The target is a GCN5-related N-acetyltransferase from Exiguobacterium.

Target sequence: MLTIREGTEESAPYKTFLQEKIRTYNNEQSPHHAKKRRAAVYPVHVMVFEEEQIVGGIYGEIYWGWLEIEFLYLPDSLRAQGLGSQLLHRIETLARQSGVNRVLVTTFSFQAYDFYQKYGYETVGVIADYPPGFSHYTLVKHFIPSSGSA

Starting minibinder sequence: MIEFMKMSLSVEDEDFKGVLTIESDLSGRVLSATAEYNRLDDDGDVVDTTEAPPDPVEGRNVDDVDDELVERFRAWVERQRQ

Backbone model:
Amino acid sequence: MLTIREGTEESAPYKTFLQEKIRTYNNEQSPHHAKKRRAAVYPVHVMVFEEEQIVGGIYGEIYWGWLEIEFLYLPDSLRAQGLGSQLLHRIETLARQSGVNRVLVTTFSFQAYDFYQKYGYETVGVIADYPPGFSHYTLVKHFIPSSGSA
Amino acid sequence: MIEFMKMSLSVEDEDFKGVLTIESDLSGRVLSATAEYNRLDDDGDVVDTTEAPPDPVEGRNVDDVDDELVERFRAWVERQRQ
Repeated sequence: MLTIREGTEESAPYKTFLQEKIRTYNNEQSPHHAKKRRAAVYPVHVMVFEEEQIVGGIYGEIYWGWLEIEFLYLPDSLRAQGLGSQLLHRIETLARQSGVNRVLVTTFSFQAYDFYQKYGYETVGVIADYPPGFSHYTLVKHFIPSSGSA
Repeated sequence: MIEFMKMSLSVEDEDFKGVLTIESDLSGRVLSATAEYNRLDDDGDVVDTTEAPPDPVEGRNVDDVDDELVERFRAWVERQRQ
């Protein structure tokens, strides 16, 4: 006999059970999900140094034929020098060199939304009031294939 | 005193992984580059490493050096597969 239980308490056992079952299902349905678990996620990053100190950079991961940009940071002084666009161009070039033609990034309206739009990223998803008073954006960019590898 | 960029890329081809690095000035002129080729086991752990320093790259355009490092890695992988 099946019974249904409802609750509002946090439950690690319920989460663990569901996570394990969903992971198993994903690995059965998607070779890419199974391969990602065993294959290394491919880090790619461009870091800016002043002497021996890291002062900013862009960091991403390559998997499933995408570059996902995870972090972008520059202090105001370096931002004013146009280094943000240089970091973006560099990480996009590195991704193309490894055969990736698509980039994914998420950002809030108070972060870098206008910056990514300026450099050719297309908004494919918006969640308004997430958090309240701001929006959360999902953006993508597709590259034209590189002509210079040979 | 001088600002520079350090770029890192990992390229994988089945059981092999290339870890490629380039340092450049802010204009994209290369200062140095390194390449390291790794053989991976089934769990993705490195079980063998070959250092593959590139030919001299100082002063070249970073985009050209990126292309060359990836091409060298892929050629090396072909040689490993017989």

All structures and outcomes described here are computed predictions, not laboratory measurements.

## Mutant 1

What happens when the binder's first strand takes E3G, M5E and K6P together?

The calculation disfavors them and finds no reliable placement for the binder. Originally, binder E3 sits near the like-charged target E50, M5 rests against target V46, Q86 and L87, and K6 pairs its backbone with target M47. Glutamate suits a greasy site poorly and proline lacks a backbone NH, so either could be responsible.

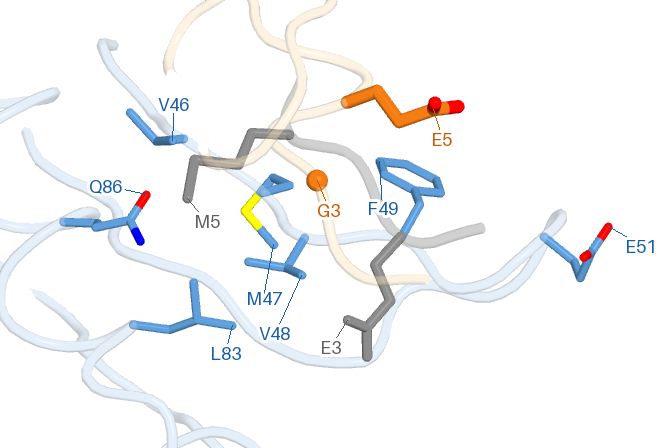
M5E and E3G are overlaid on the earlier pose near target V46, V48 and F49, with old side chains gray, new ones orange and target residues blue. Here and below, any dashes link polar atoms that lie close in one sampled model; the text counts only contacts that most of the models share.

## Mutant 2

How does M5L fare alone?

Predicted affinity is about unchanged, so the starting design stays. Leucine remains hydrophobic but meets target V48 instead of V46, Q86 and L87. Binder S10 and V11 gain contacts with target P43 and Y42, respectively, while links to target E51 and L94 and a hydrogen bond to Y42 disappear. The changes may cancel.

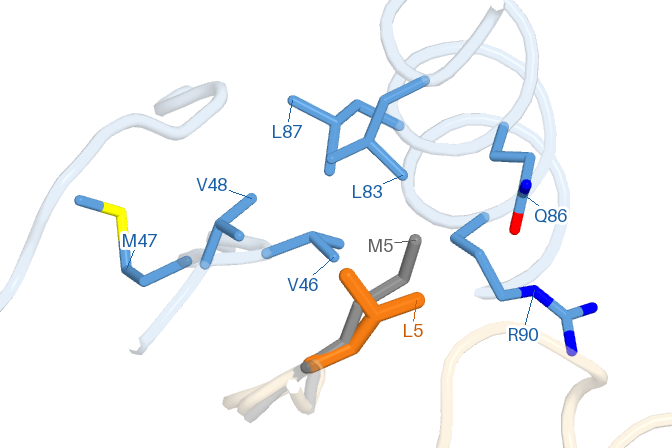
M5L is shown with target V46, V48, Q86 and L87.

## Mutant 3

What is the effect of I2P, K6L and L26A?

The predicted effect is negative, with no dependable model of the complex. Before the swaps, binder I2 has a backbone hydrogen bond with target E51, K6 lies against target F49, and loop residue L26 contacts target L83 and Q86. Proline could disturb the first link and alanine shortens a hydrophobic contact, but neither is tested alone.

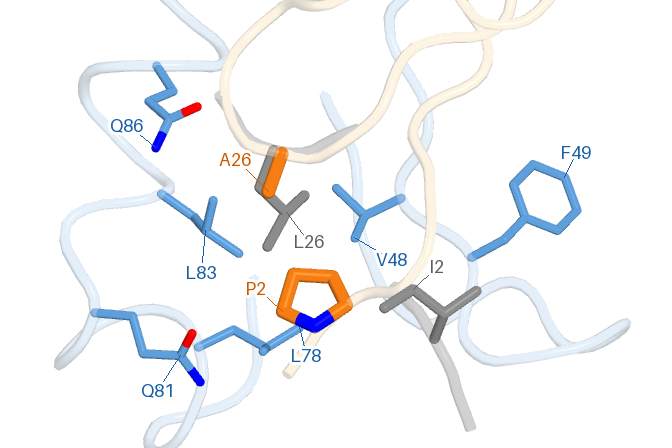
I2P and L26A are overlaid on the earlier pose near target F49, L83 and Q86.

## Mutant 4

How do M5E and K6P fare with binder E3 left in place?

They come out behind in the prediction, again without a trustworthy pose. The first mutant's setback therefore does not require E3G. A charge near target V46 and L87, or a proline interrupting the pairing with target M47, remains a plausible cause.

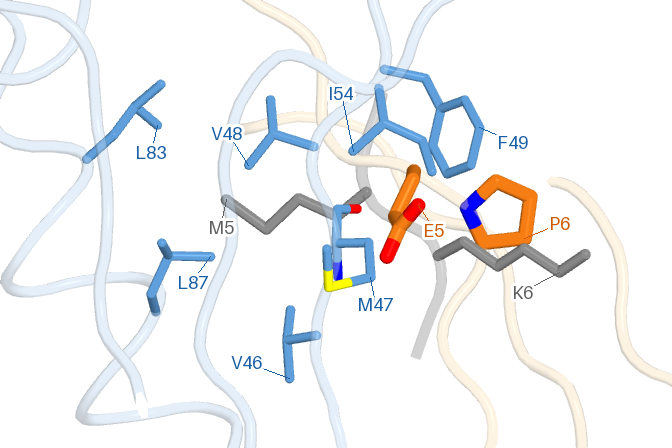
M5E and K6P are overlaid on the earlier pose near target V46, M47 and F49.

## Mutant 5

What do L9I, S10A and E71M do?

They come out level in the prediction and are not kept. Binder L9 touches target V44, L94 and S98, whereas isoleucine retains only L94. A10 just grazes target Y42, which serine lay against, and binder L26 loses its hydrogen bond to target Q86. Helix position 71 makes no lasting contact either way. This end of the strand seems to tolerate modest changes.

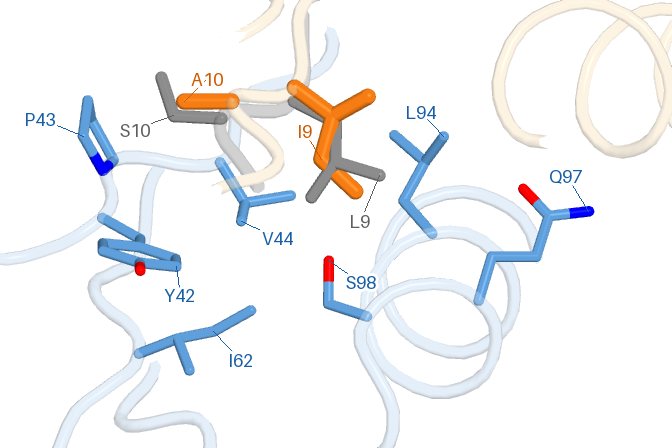
L9I and S10A are shown with target Y42, V44, L94 and S98.

## Mutant 6

What if M5L is paired with S10W?

The calculation shows no real preference, and the pair is dropped. Binder L5 meets target V46 and V48. The broad tryptophan covers target P43 as well as Y42 and forms a backbone hydrogen bond with S98. Meanwhile, binder M7 leaves target R90 and binder L26 leaves target L83, perhaps offsetting those gains.

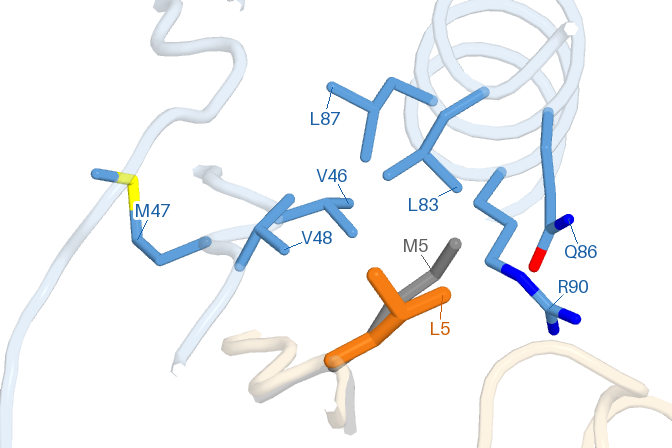
M5L is shown with target V46, V48, L83 and R90.

## Mutant 7

How does the design respond to M7R and E71F?

Predicted affinity falls, and the binder cannot be placed with certainty. Binder M7 normally nestles against target V46, R90 and L94, so arginine would bring a positive charge to hydrophobic surface beside another arginine. That makes M7R the likelier cause, since binder E71 has no stable target contact.

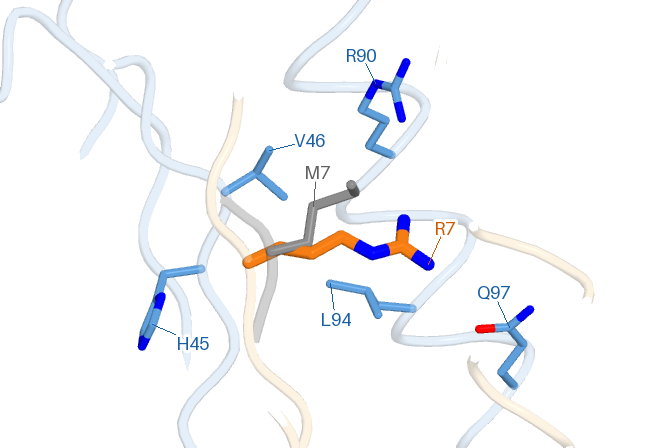
M7R is shown with target V46, R90 and L94.

## Mutant 8

What follows from F4Y, E12Y and G28D?

The predicted effect is neutral, and none is carried forward. Binder Y4 preserves the backbone pairing and ring contact with target F49, adding a hydrogen bond to the target E51 backbone. Y12 gives up glutamate's hydrogen bond to target Y42 but touches both Y42 and A39. In the third strand, D28 forms a salt bridge with target R90, which glycine scarcely reached. Added contacts evidently do not guarantee a better prediction.

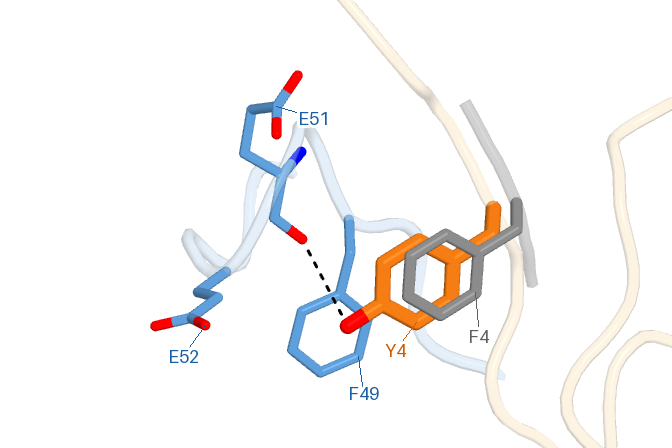
F4Y is shown with target F49, E51 and E52.

## Mutant 9

How do K6L, L26R and V62I compare with the best design so far?

They are expected to reduce affinity, and no convincing pose emerges. The original binder residues touch target F49, L83 and R90, respectively. Arginine at 26 may suit the hydrophobic L83 poorly, but this mutant shares K6L with the third, so the cause is unresolved.

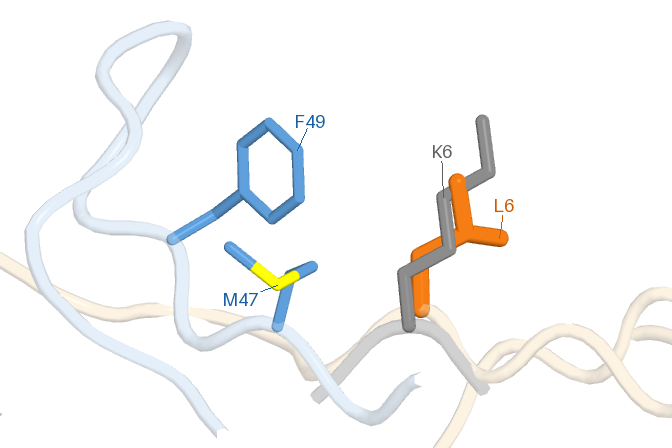
K6L is overlaid on the earlier pose beside target M47 and F49.

## Mutant 10

What about I2Y with M7N?

The calculation disfavors the pair and leaves the binding arrangement uncertain. Binder I2 links to target E51 through a backbone hydrogen bond, which tyrosine could in principle retain. Asparagine is short and polar, a poor substitute for methionine against target V46 and L94. Together with M7R, this suggests that position 7 needs a nonpolar side chain, though neither swap is isolated.

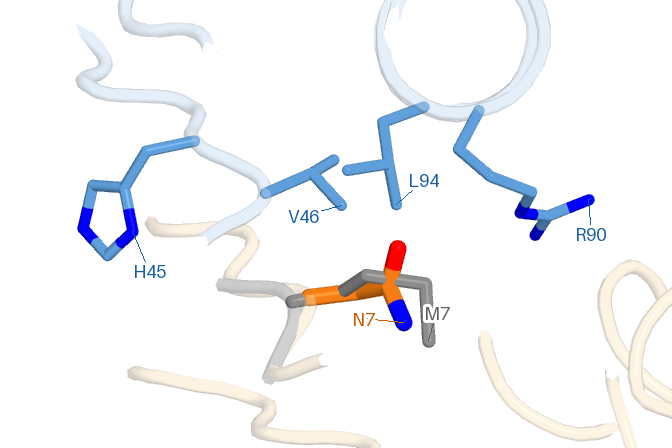
M7N is shown with target H45, V46, R90 and L94.

## Mutant 11

What happens with E3R and D66Y?

Predicted affinity rises sharply, making this the best design so far. Binder E3 faced a like charge in target E50, whereas arginine lies along E50, forms a salt bridge with it and hydrogen-bonds to target Q81. On the binder's helix, D66 touched only target Q97, while tyrosine also reaches the hydrophobic L94. Binder M7 loses contact with target R90. Both swaps plausibly help, but their shares cannot be separated.

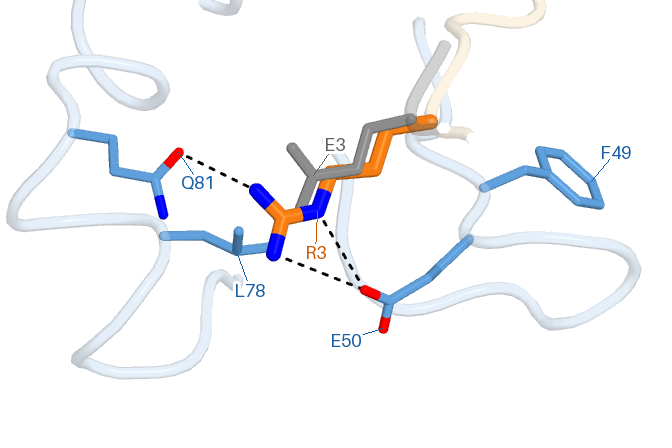
E3R is shown with target F49, E50, L78 and Q81.

## Mutant 12

With R3 and Y66 in the binder, what do V11H and D67H do?

They come out behind in the prediction and are discarded. Binder H11 keeps valine's contact with target S98 and adds a hydrogen bond. However, H67 only brushes target Q97, to which aspartate was hydrogen-bonded, and binder L9 loses touch with target S98. These losses may outweigh the new bond.

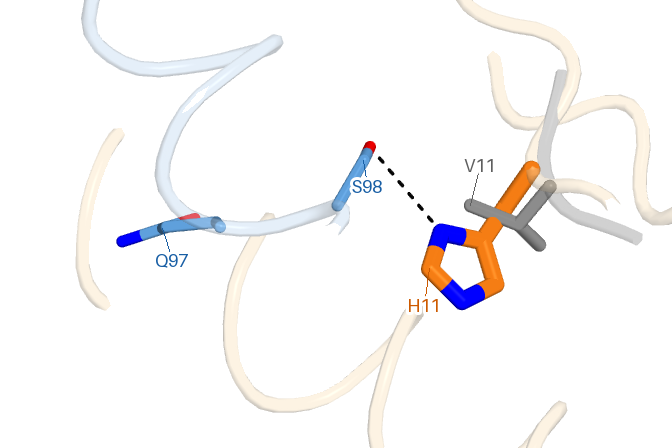
V11H is shown with target Q97 and S98.

## Mutant 13

How do I2A, K6G and V19S fare?

They are expected to enhance affinity, and all three join the best design so far. Binder A2 keeps the backbone bonding to target E51. G6 still pairs with target M47, although lysine's contact with target F49 is gone. Position 19, in the second strand, has no persistent target contact before or after. The contacts do not explain the gain, but they suggest that the backbone matters most at positions 2 and 6.

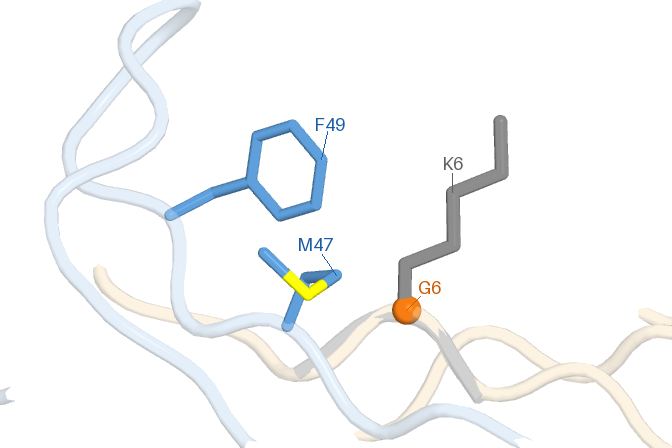
K6G is shown with target M47 and F49.

## Mutant 14

What is the result of F4G and E12W?

Predicted affinity falls steeply, so neither is kept. Binder G4 still pairs with the target F49 backbone but has no ring to lay against it. W12 touches target Y42 but loses glutamate's hydrogen bond to it and a salt bridge with target K35. Binder K17 also leaves Y42. Since the eighth mutant tolerated tyrosines at both positions, the missing ring at 4 is a reasonable suspect, though unproven.

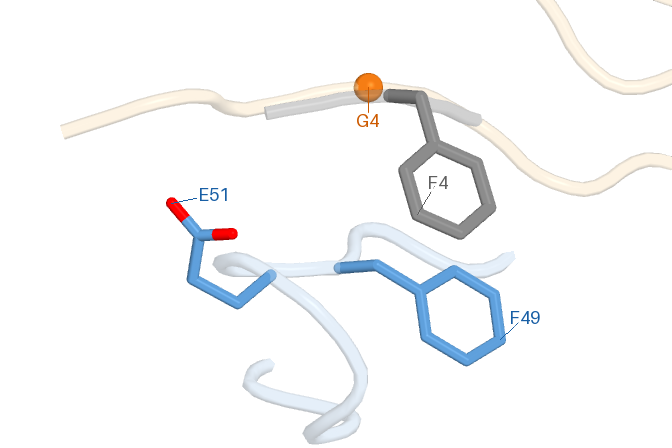
F4G is shown with target F49 and E51.

## Mutant 15

What does M5L do in the current background?

The swap is favored by the calculation and is carried forward. Leucine trades methionine's contacts with target Q86 and L87 for V48 while retaining V46, and binder S10 gains contact with target P43. The same swap was neutral in the starting design. Here the losses seen in the second mutant do not recur, perhaps because the intervening swaps steady the interface.

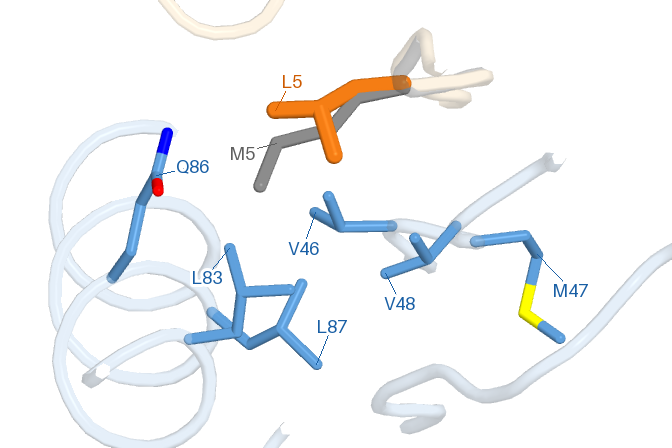
M5L is shown with target V46, V48, Q86 and L87.

## Mutant 16

What does D42E do in a binder loop?

Predicted affinity is essentially unchanged, and the swap is not adopted. Both acids make only glancing contact with target R37, so the longer side chain appears to add little.

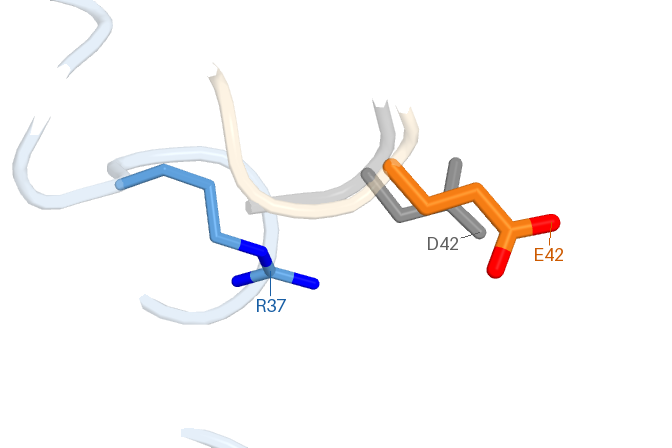
D42E is shown with target R37.

## What this target wants

The best design overall is mutant 15, carrying I2A, E3R, M5L, K6G, V19S and D66Y. It comes out far ahead of the start, with a confidently predicted interface.

Final sequence: MARFLGMSLSVEDEDFKGSLTIESDLSGRVLSATAEYNRLDDDGDVVDTTEAPPDPVEGRNVDDVYDELVERFRAWVERQRQ

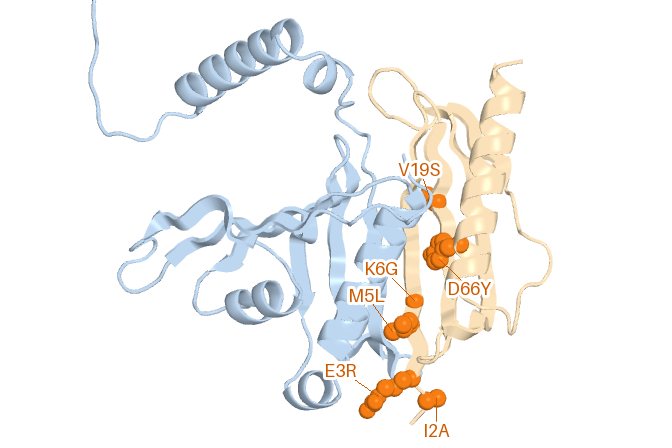
The final complex shows the target in pale blue and the binder in pale orange, with side chains that differ from the start as orange spheres.

The predictions favor a binder whose positions 2, 4, 6, 8 and 10 pair their backbone with target E51, F49, M47, H45 and P43. Small side chains suffice at 2 and 6. Binder position 3 suits arginine opposite target E50, and position 4 an aromatic ring against target F49. Positions 5, 7 and 9 suit hydrophobic side chains facing target V44, V46, V48 and L94. On the binder's helix, the favored design has Y66 against target L94, D63 bridging to target R90, and D67 hydrogen-bonding to target Q97.

The predictions argue against proline in the pairing segment, charged or polar residues at binder positions 5 and 7, and removal of the ring at 4 or the hydrogen bond at 67. Leucine at 6 and replacements of L26 are also suspect. All of these warnings come from combined swaps, so each remains an inference.